Mutating a nanobody against the toxin CcdB

The target is the toxin CcdB from Alphaproteobacteria: MARFDVYRDPRGSENLLLDVQADLLDQFDTRVAVPLLPHQPATAPVKRLNPVFIIDERRYVMHTQLMLAVPAGVLKVRVANLALHRDEITAALDLLFQGF

The starting nanobody, numbered sequentially along its chain: QVQLVETGGGLVQPGGSLKLSCAASGSISRLYIMGWYRQAPGKQRELVATMDTFGNIASEDSVKGRFTISRDNAKNTVYLQMNSLKPEDTAVYYCNAIKSASDPEEYWGQGTQVTVSS

Co-folded model of the target and the binder:
């Protein structure tokens, strides 16, 4: 389990979960994750806050503001790692917490 | 201002092939996602295929195996090779682009008509 790993939703939805917790913090039984939702035309992603990725042949939007903690044990099916998008992910997290 | 210009549409018989091209212009660097949507009469615009700069492709199930997307990143140009065309593929095909992962504003071409008819 590593930062920027992407998991299938354990509840079976089409959403994914992006692990955004630093690897230094692996001692906890929880991980902080951000939902990645399939792109929908009616939902306008917010610039910088909601980056867009192509994962497993679909377009997903990172809903940074819907961040949640999940038990680490439910993160079982890894489908990708988004380390190539580290700058965009960190910029979204910085906007959420720092406002810049 | 990104401007997208599609070419390659036309009339073709069922089972035929067409290749669409879309060139982006305007003082821009490489576009993150480029691809194609289509809209048939009386239907909503739907994804056909898109490709990011890393080569990841998103495409609709009905076109997988028949349509192939490719890019020339140096020319900011995206292509759609359409094989085994069916009457159901008849639509206006729109080029689409997203400038960067963090700037998801979508840019659209004017569209090119593809008609598959016996």
């Amino acid at each position: 389990m590593a930062r920027f790993d992407v998991y299938r939703d354990p509840r079976g939805s089409e959403n994914l979960l992006l692990d955004v917790q630093a690897d230094l913090l692996d001692q906890f039984d929880t991980r902080v994750a951000v939902p990645l939702l399939p792109h929908q035309p009616a939902t306008a992603p917010v610039k910088r806050l909601n980056p867009v990725f192509i994962i497993d042949e679909r377009r997903y939007v990172m809903h940074t503001q819907l961040m949640l903690a999940v038990p680490a044990g439910v993160l079982k099916v890894r489908v990708a790692n988004l380390a190539l998008h580290r700058d965009e992910i960190t910029a979204a997290l910085d906007l959420l917490f720092q406002g810049f | 201002q990104v401007q997208l210009v599609e070419t390659g549409g036309g009339l073709v018989q069922p089972g035929g092939s067409l290749k669409l091209s879309c060139a982006a212009s305007g003082s821009i660097s490489r576009l993150y996602i480029m691809g194609w949507y289509r809209q048939a009469p009386g239907k909503q615009r739907e994804l056909v295929a898109t490709m990011d700069t890393f080569g990841n492709i998103a495409s609709e199930d009905s076109v997988k195996g028949r349509f192939t997307i490719s890019r020339d990143n140096a020319k900011n140009t995206v292509y759609l090779q359409m094989n085994s065309l069916k009457p159901e593929d008849t639509a206006v095909y729109y080029c689409n682009a997203i400038k960067s992962a963090s700037d998801p504003e979508e840019y659209w071409g004017q569209g090119t008509q593809v008609t598959v008819s016996s």

Every complex here is a computer model, and every binding outcome is a prediction rather than a measurement.

Would the A101L mutant be a stronger or a weaker candidate for binding? Much weaker, the model suggests. In the starting design, our parent, A101 of CDR3 makes a backbone-to-backbone hydrogen bond with target V52 and rests against target E88. With leucine, no reliable pose emerges. Backbone pairing needs a close approach, which a bulkier side chain may obstruct.

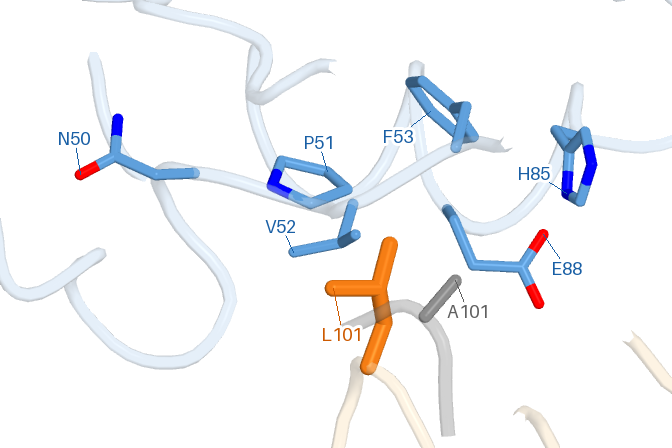
A101L laid onto the parent's pose near target V52 and E88, with the old side chain gray, the new one orange and target residues blue. Dashes in these pictures mark polar contacts in a single prediction; the text goes by what most predictions agree on, which may be fewer bonds.

What happens to binding if we introduce Y32F? Predicted binding drops sharply. Y32, in CDR1, hydrogen-bonds to the backbone of target V52 and lies against target H85, whereas the mutant cannot be placed with confidence. Phenylalanine keeps the ring and removes only the hydroxyl, so that hydrogen bond is probably important.

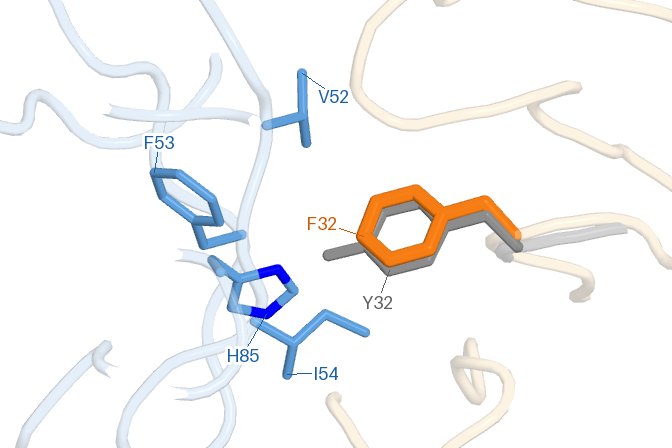
Y32F overlaid on the parent's pose, beside target V52 and H85.

What is the expected outcome of P104R? Probably diminished binding. This CDR3 proline sits against target P45 and V52, while arginine meets target K47 and R48 instead. Binder D52 and D103 lose their packing against target I54 and K47, respectively, though binder A58 picks up I54. Trading a rigid, nonpolar contact for a positive charge among other positive charges looks unfavorable.

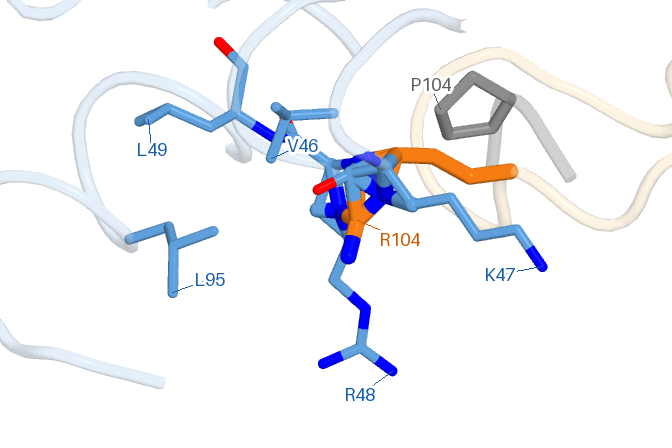
P104R near target K47 and R48, with the parent laid onto the mutant's pose.

Would the nanobody bind better or worse after S102W? Far worse, according to the prediction. S102 in CDR3 pairs its backbone with that of target R48, and the tryptophan mutant finds no convincing pose. A large indole may not fit where the two chains run so close.

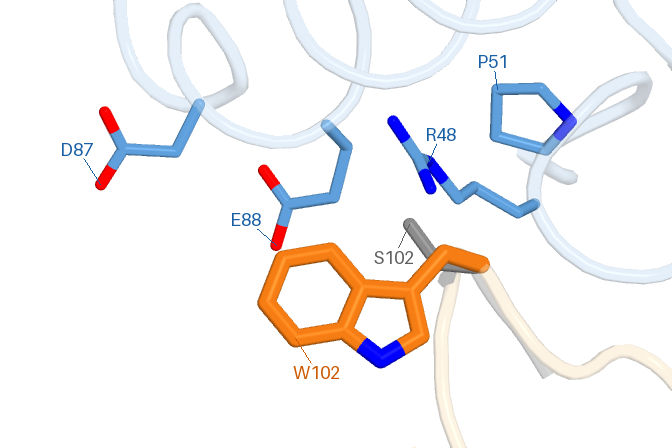
S102W with target R48, P51 and E88.

Does D103Y make a stronger or a weaker candidate? Weaker, the model says. D103 in CDR3 both packs against target K47 and forms a salt bridge with it. Tyrosine keeps only the packing. Binder E105 takes up a contact and salt bridge with K47, but this apparently does not make up for the missing aspartate.

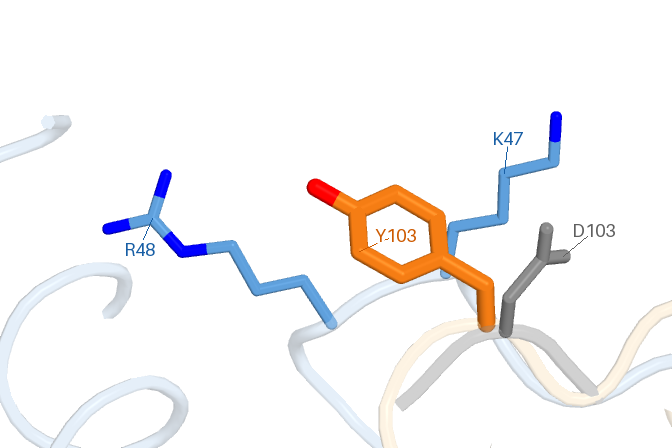
D103Y beside target K47 and R48.

If we introduce I98M, what happens to binding? It is predicted to increase. I98 in CDR3 only grazes target R59, while methionine packs against target V52. Its longer, unbranched side chain seems better able to reach that hydrophobic patch. Binder A58 also gains contact with target I54, and binder P104 with target K47. The I98M mutant becomes the parent.

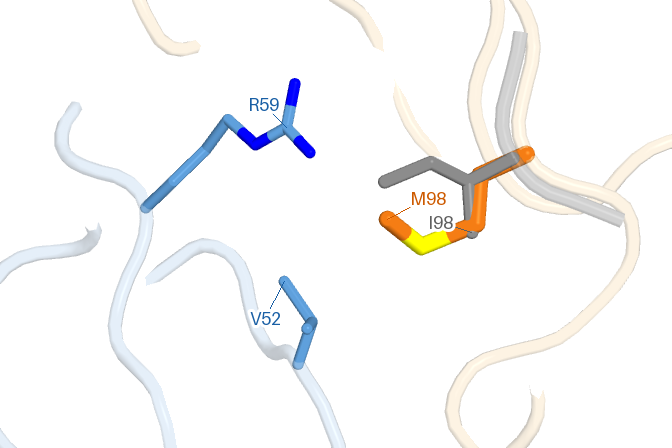
I98M with target V52 and R59.

What should we expect from A58Y? Probably much diminished binding. Binder A58, in CDR2, nestles against target I54 and R58, but with tyrosine the model cannot settle on a complex. The space there is likely too tight for an aromatic ring.

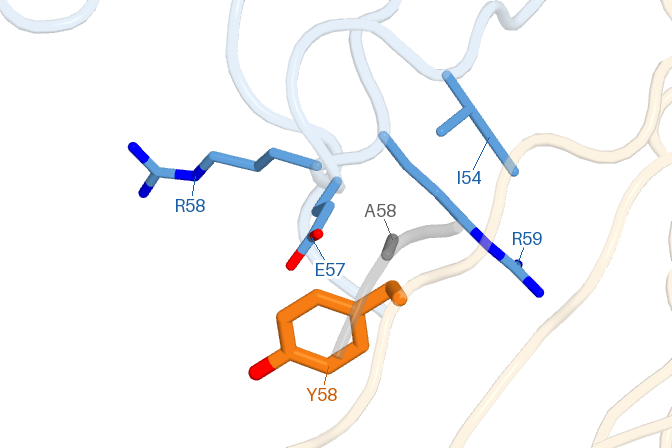
A58Y among target I54, E57, R58 and R59.

Would binding be better or worse after D52F? Much worse, by the model's account. Binder D52, also in CDR2, touches target I54. Phenylalanine might seem a natural partner for isoleucine, yet the mutant has no dependable pose. The ring may be too big, or the aspartate may help shape its own loop.

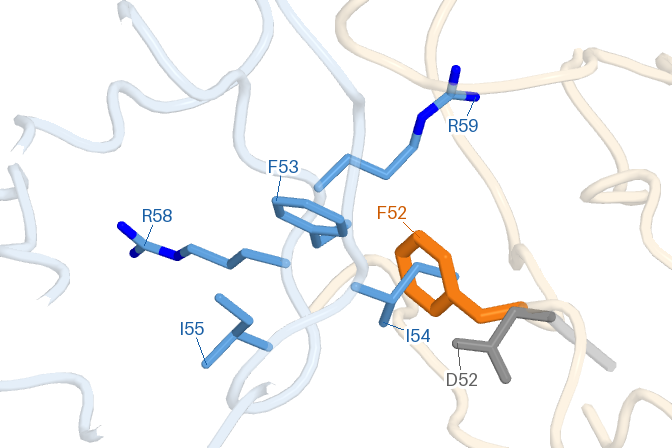
D52F superimposed on the parent's pose, near target F53 and I54.

Is A58V a stronger or a weaker candidate? Stronger, the prediction suggests. Valine keeps alanine's contacts with target I54 and R58 and adds one with target E57. Taken with the tyrosine result, this suggests a small gap that rewards a little extra bulk but cannot take a ring. A58V joins I98M in the parent.

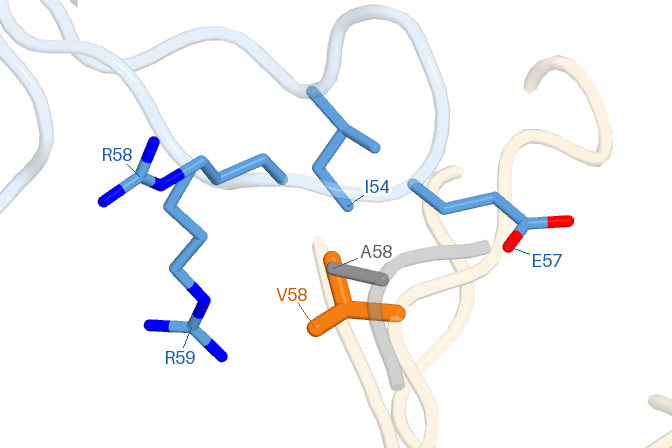
A58V against target I54, E57 and R58.

What happens when we introduce Y32K/T50I? Computed binding falls steeply, and no trustworthy pose remains. Lysine removes the tyrosine that engages target V52 and H85, while isoleucine replaces a CDR2 threonine that only brushes target I54 and R59. Given Y32F, the lost tyrosine is the likelier cause, but the two mutations cannot be separated here.

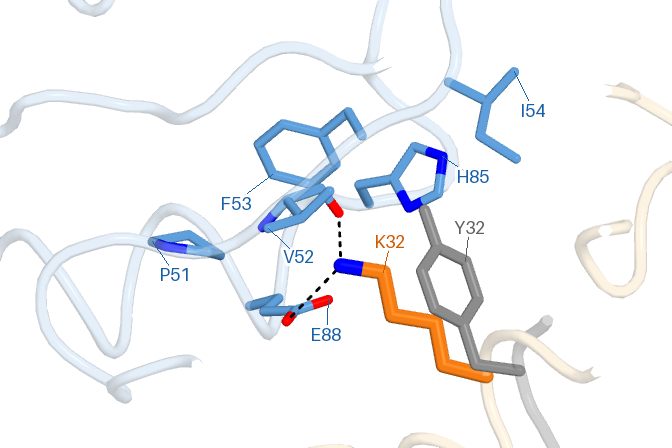
The Y32K mutation of Y32K/T50I, near target V52 and H85.

What is the expected outcome of D52E/N96W? Probably a large loss of binding. In the parent, binder D52 contacts target I54, and N96 in CDR3 is at the fringe of target R59. The mutant has no credible placement. Glutamate keeps the charge but adds length, and tryptophan adds considerable bulk, so either could crowd the interface.

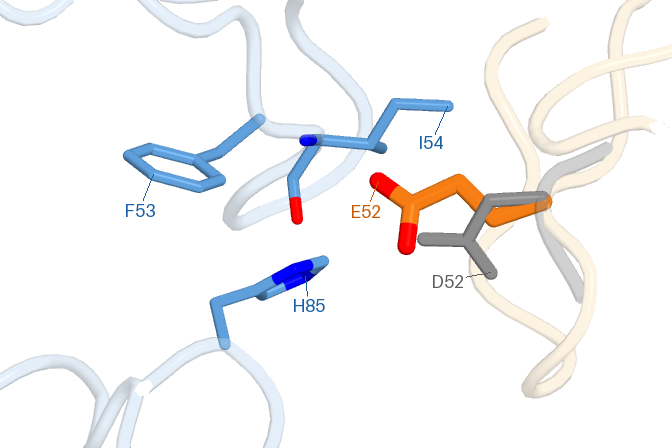
The D52E mutation of D52E/N96W on the parent's pose, near target F53, I54 and H85.

Would the nanobody bind better or worse with F54H? Neither, as predicted binding is similar. Binder F54 in CDR2 leans on target L84 and H85, and histidine keeps only L84. Contact with H85 from this position therefore seems dispensable. The parent keeps its phenylalanine.

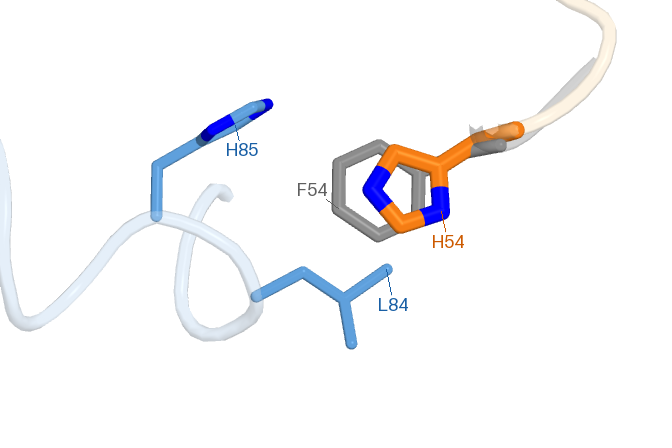
F54H beside target L84 and H85.

Would T50L/F54L be a stronger or a weaker candidate? Stronger, the model indicates. Binder L50 packs against target R59, which threonine hardly reached, and binder L54 holds on to target L84 while letting go of H85. Around R59, binder framework residue Y37 regains a hydrogen bond seen in the starting design, and binder E106 loses its salt bridge.

Leucine may suit the nonpolar stem of that arginine, but neither mutation is tested alone, so the credit belongs to the pair. Both are carried into the parent.

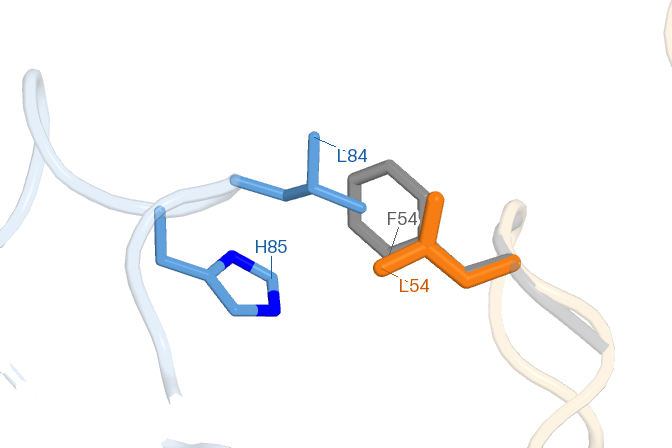
The F54L mutation of T50L/F54L, with target L84 and H85.

What does introducing S102K do to binding? A large decrease is predicted. Where serine pairs with the backbone of target R48, lysine leaves the complex without a well-defined pose. Charge repulsion from R48 could contribute, but size would explain both this result and the tryptophan one.

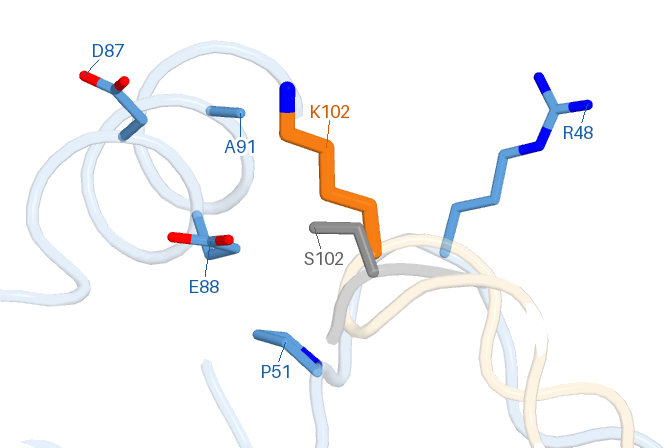
S102K near target R48, D87 and E88.

What can we expect from Y32R/L50V? Probably far weaker binding, with no pose the model can support. Arginine replaces the tyrosine that contacts target V52 and H85, and valine shortens the side chain lying against target R59. Either could matter, although every mutant lacking binder Y32 has fared badly.

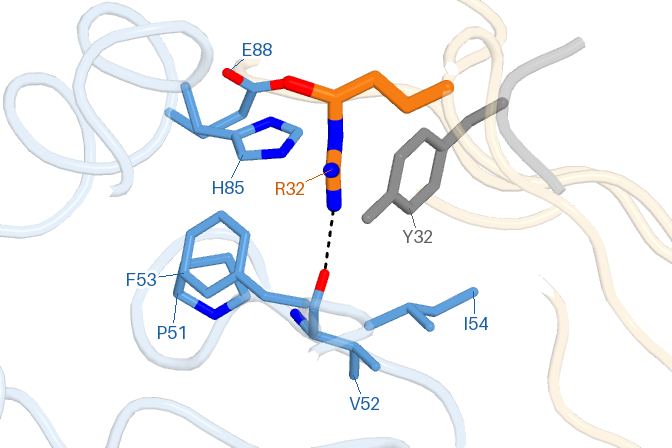
The Y32R mutation of Y32R/L50V, near target V52 and H85.

Is binding better or worse after S102Q? Much worse, the model predicts. Glutamine preserves the backbone bond with target R48 and even adds packing against target E88, but neighboring binder A101 loses its backbone bond with target V52. The longer side chain seems to push the loop out of place, consistent with the other large residues tried here.

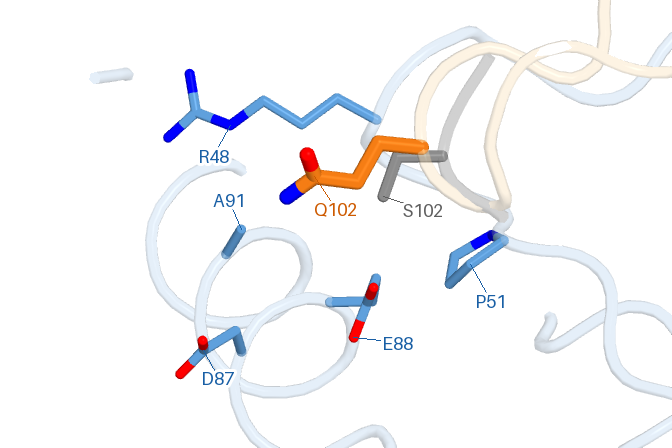
S102Q with target R48 and E88.

The best design overall carries T50L/F54L/A58V/I98M. It has a confidently modeled interface and is predicted to bind far better than the starting nanobody.

Its sequence is: QVQLVETGGGLVQPGGSLKLSCAASGSISRLYIMGWYRQAPGKQRELVALMDTLGNIVSEDSVKGRFTISRDNAKNTVYLQMNSLKPEDTAVYYCNAMKSASDPEEYWGQGTQVTVSS

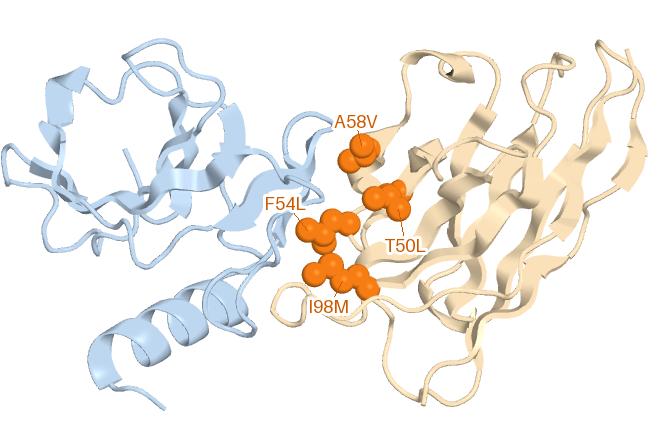
The final complex, with the target pale blue, the binder pale orange and the side chains that differ from the start as orange spheres.

So what does CcdB want from a binder? The predictions favor a CDR3 that runs close along the target's backbone, with small residues at binder A101 and S102 pairing with target V52 and R48. Next to them, they favor an acidic D103 for target K47 and a compact P104 against target P45 and K47. In CDR1, they favor tyrosine at 32, whose hydroxyl can reach the backbone of target V52.

The modeled gains come from moderate hydrophobic side chains: methionine at binder 98 for target V52, valine at binder 58 for target I54, E57 and R58, and the paired leucines at binder 50 and 54 for target R59 and L84. Binder I33, D52 and N56 also surround target I54, while framework Y37 and K64 supply polar contacts to target R59 and E57. Of these, only D52 is varied.

The predictions argue against enlarging binder 101 or 102, putting aromatic rings at binder 52 or 58, giving up the tyrosine at 32 or the aspartate at 103, and placing arginine at 104. They favor filling small gaps while leaving the hydrogen bonds to the target's backbone undisturbed.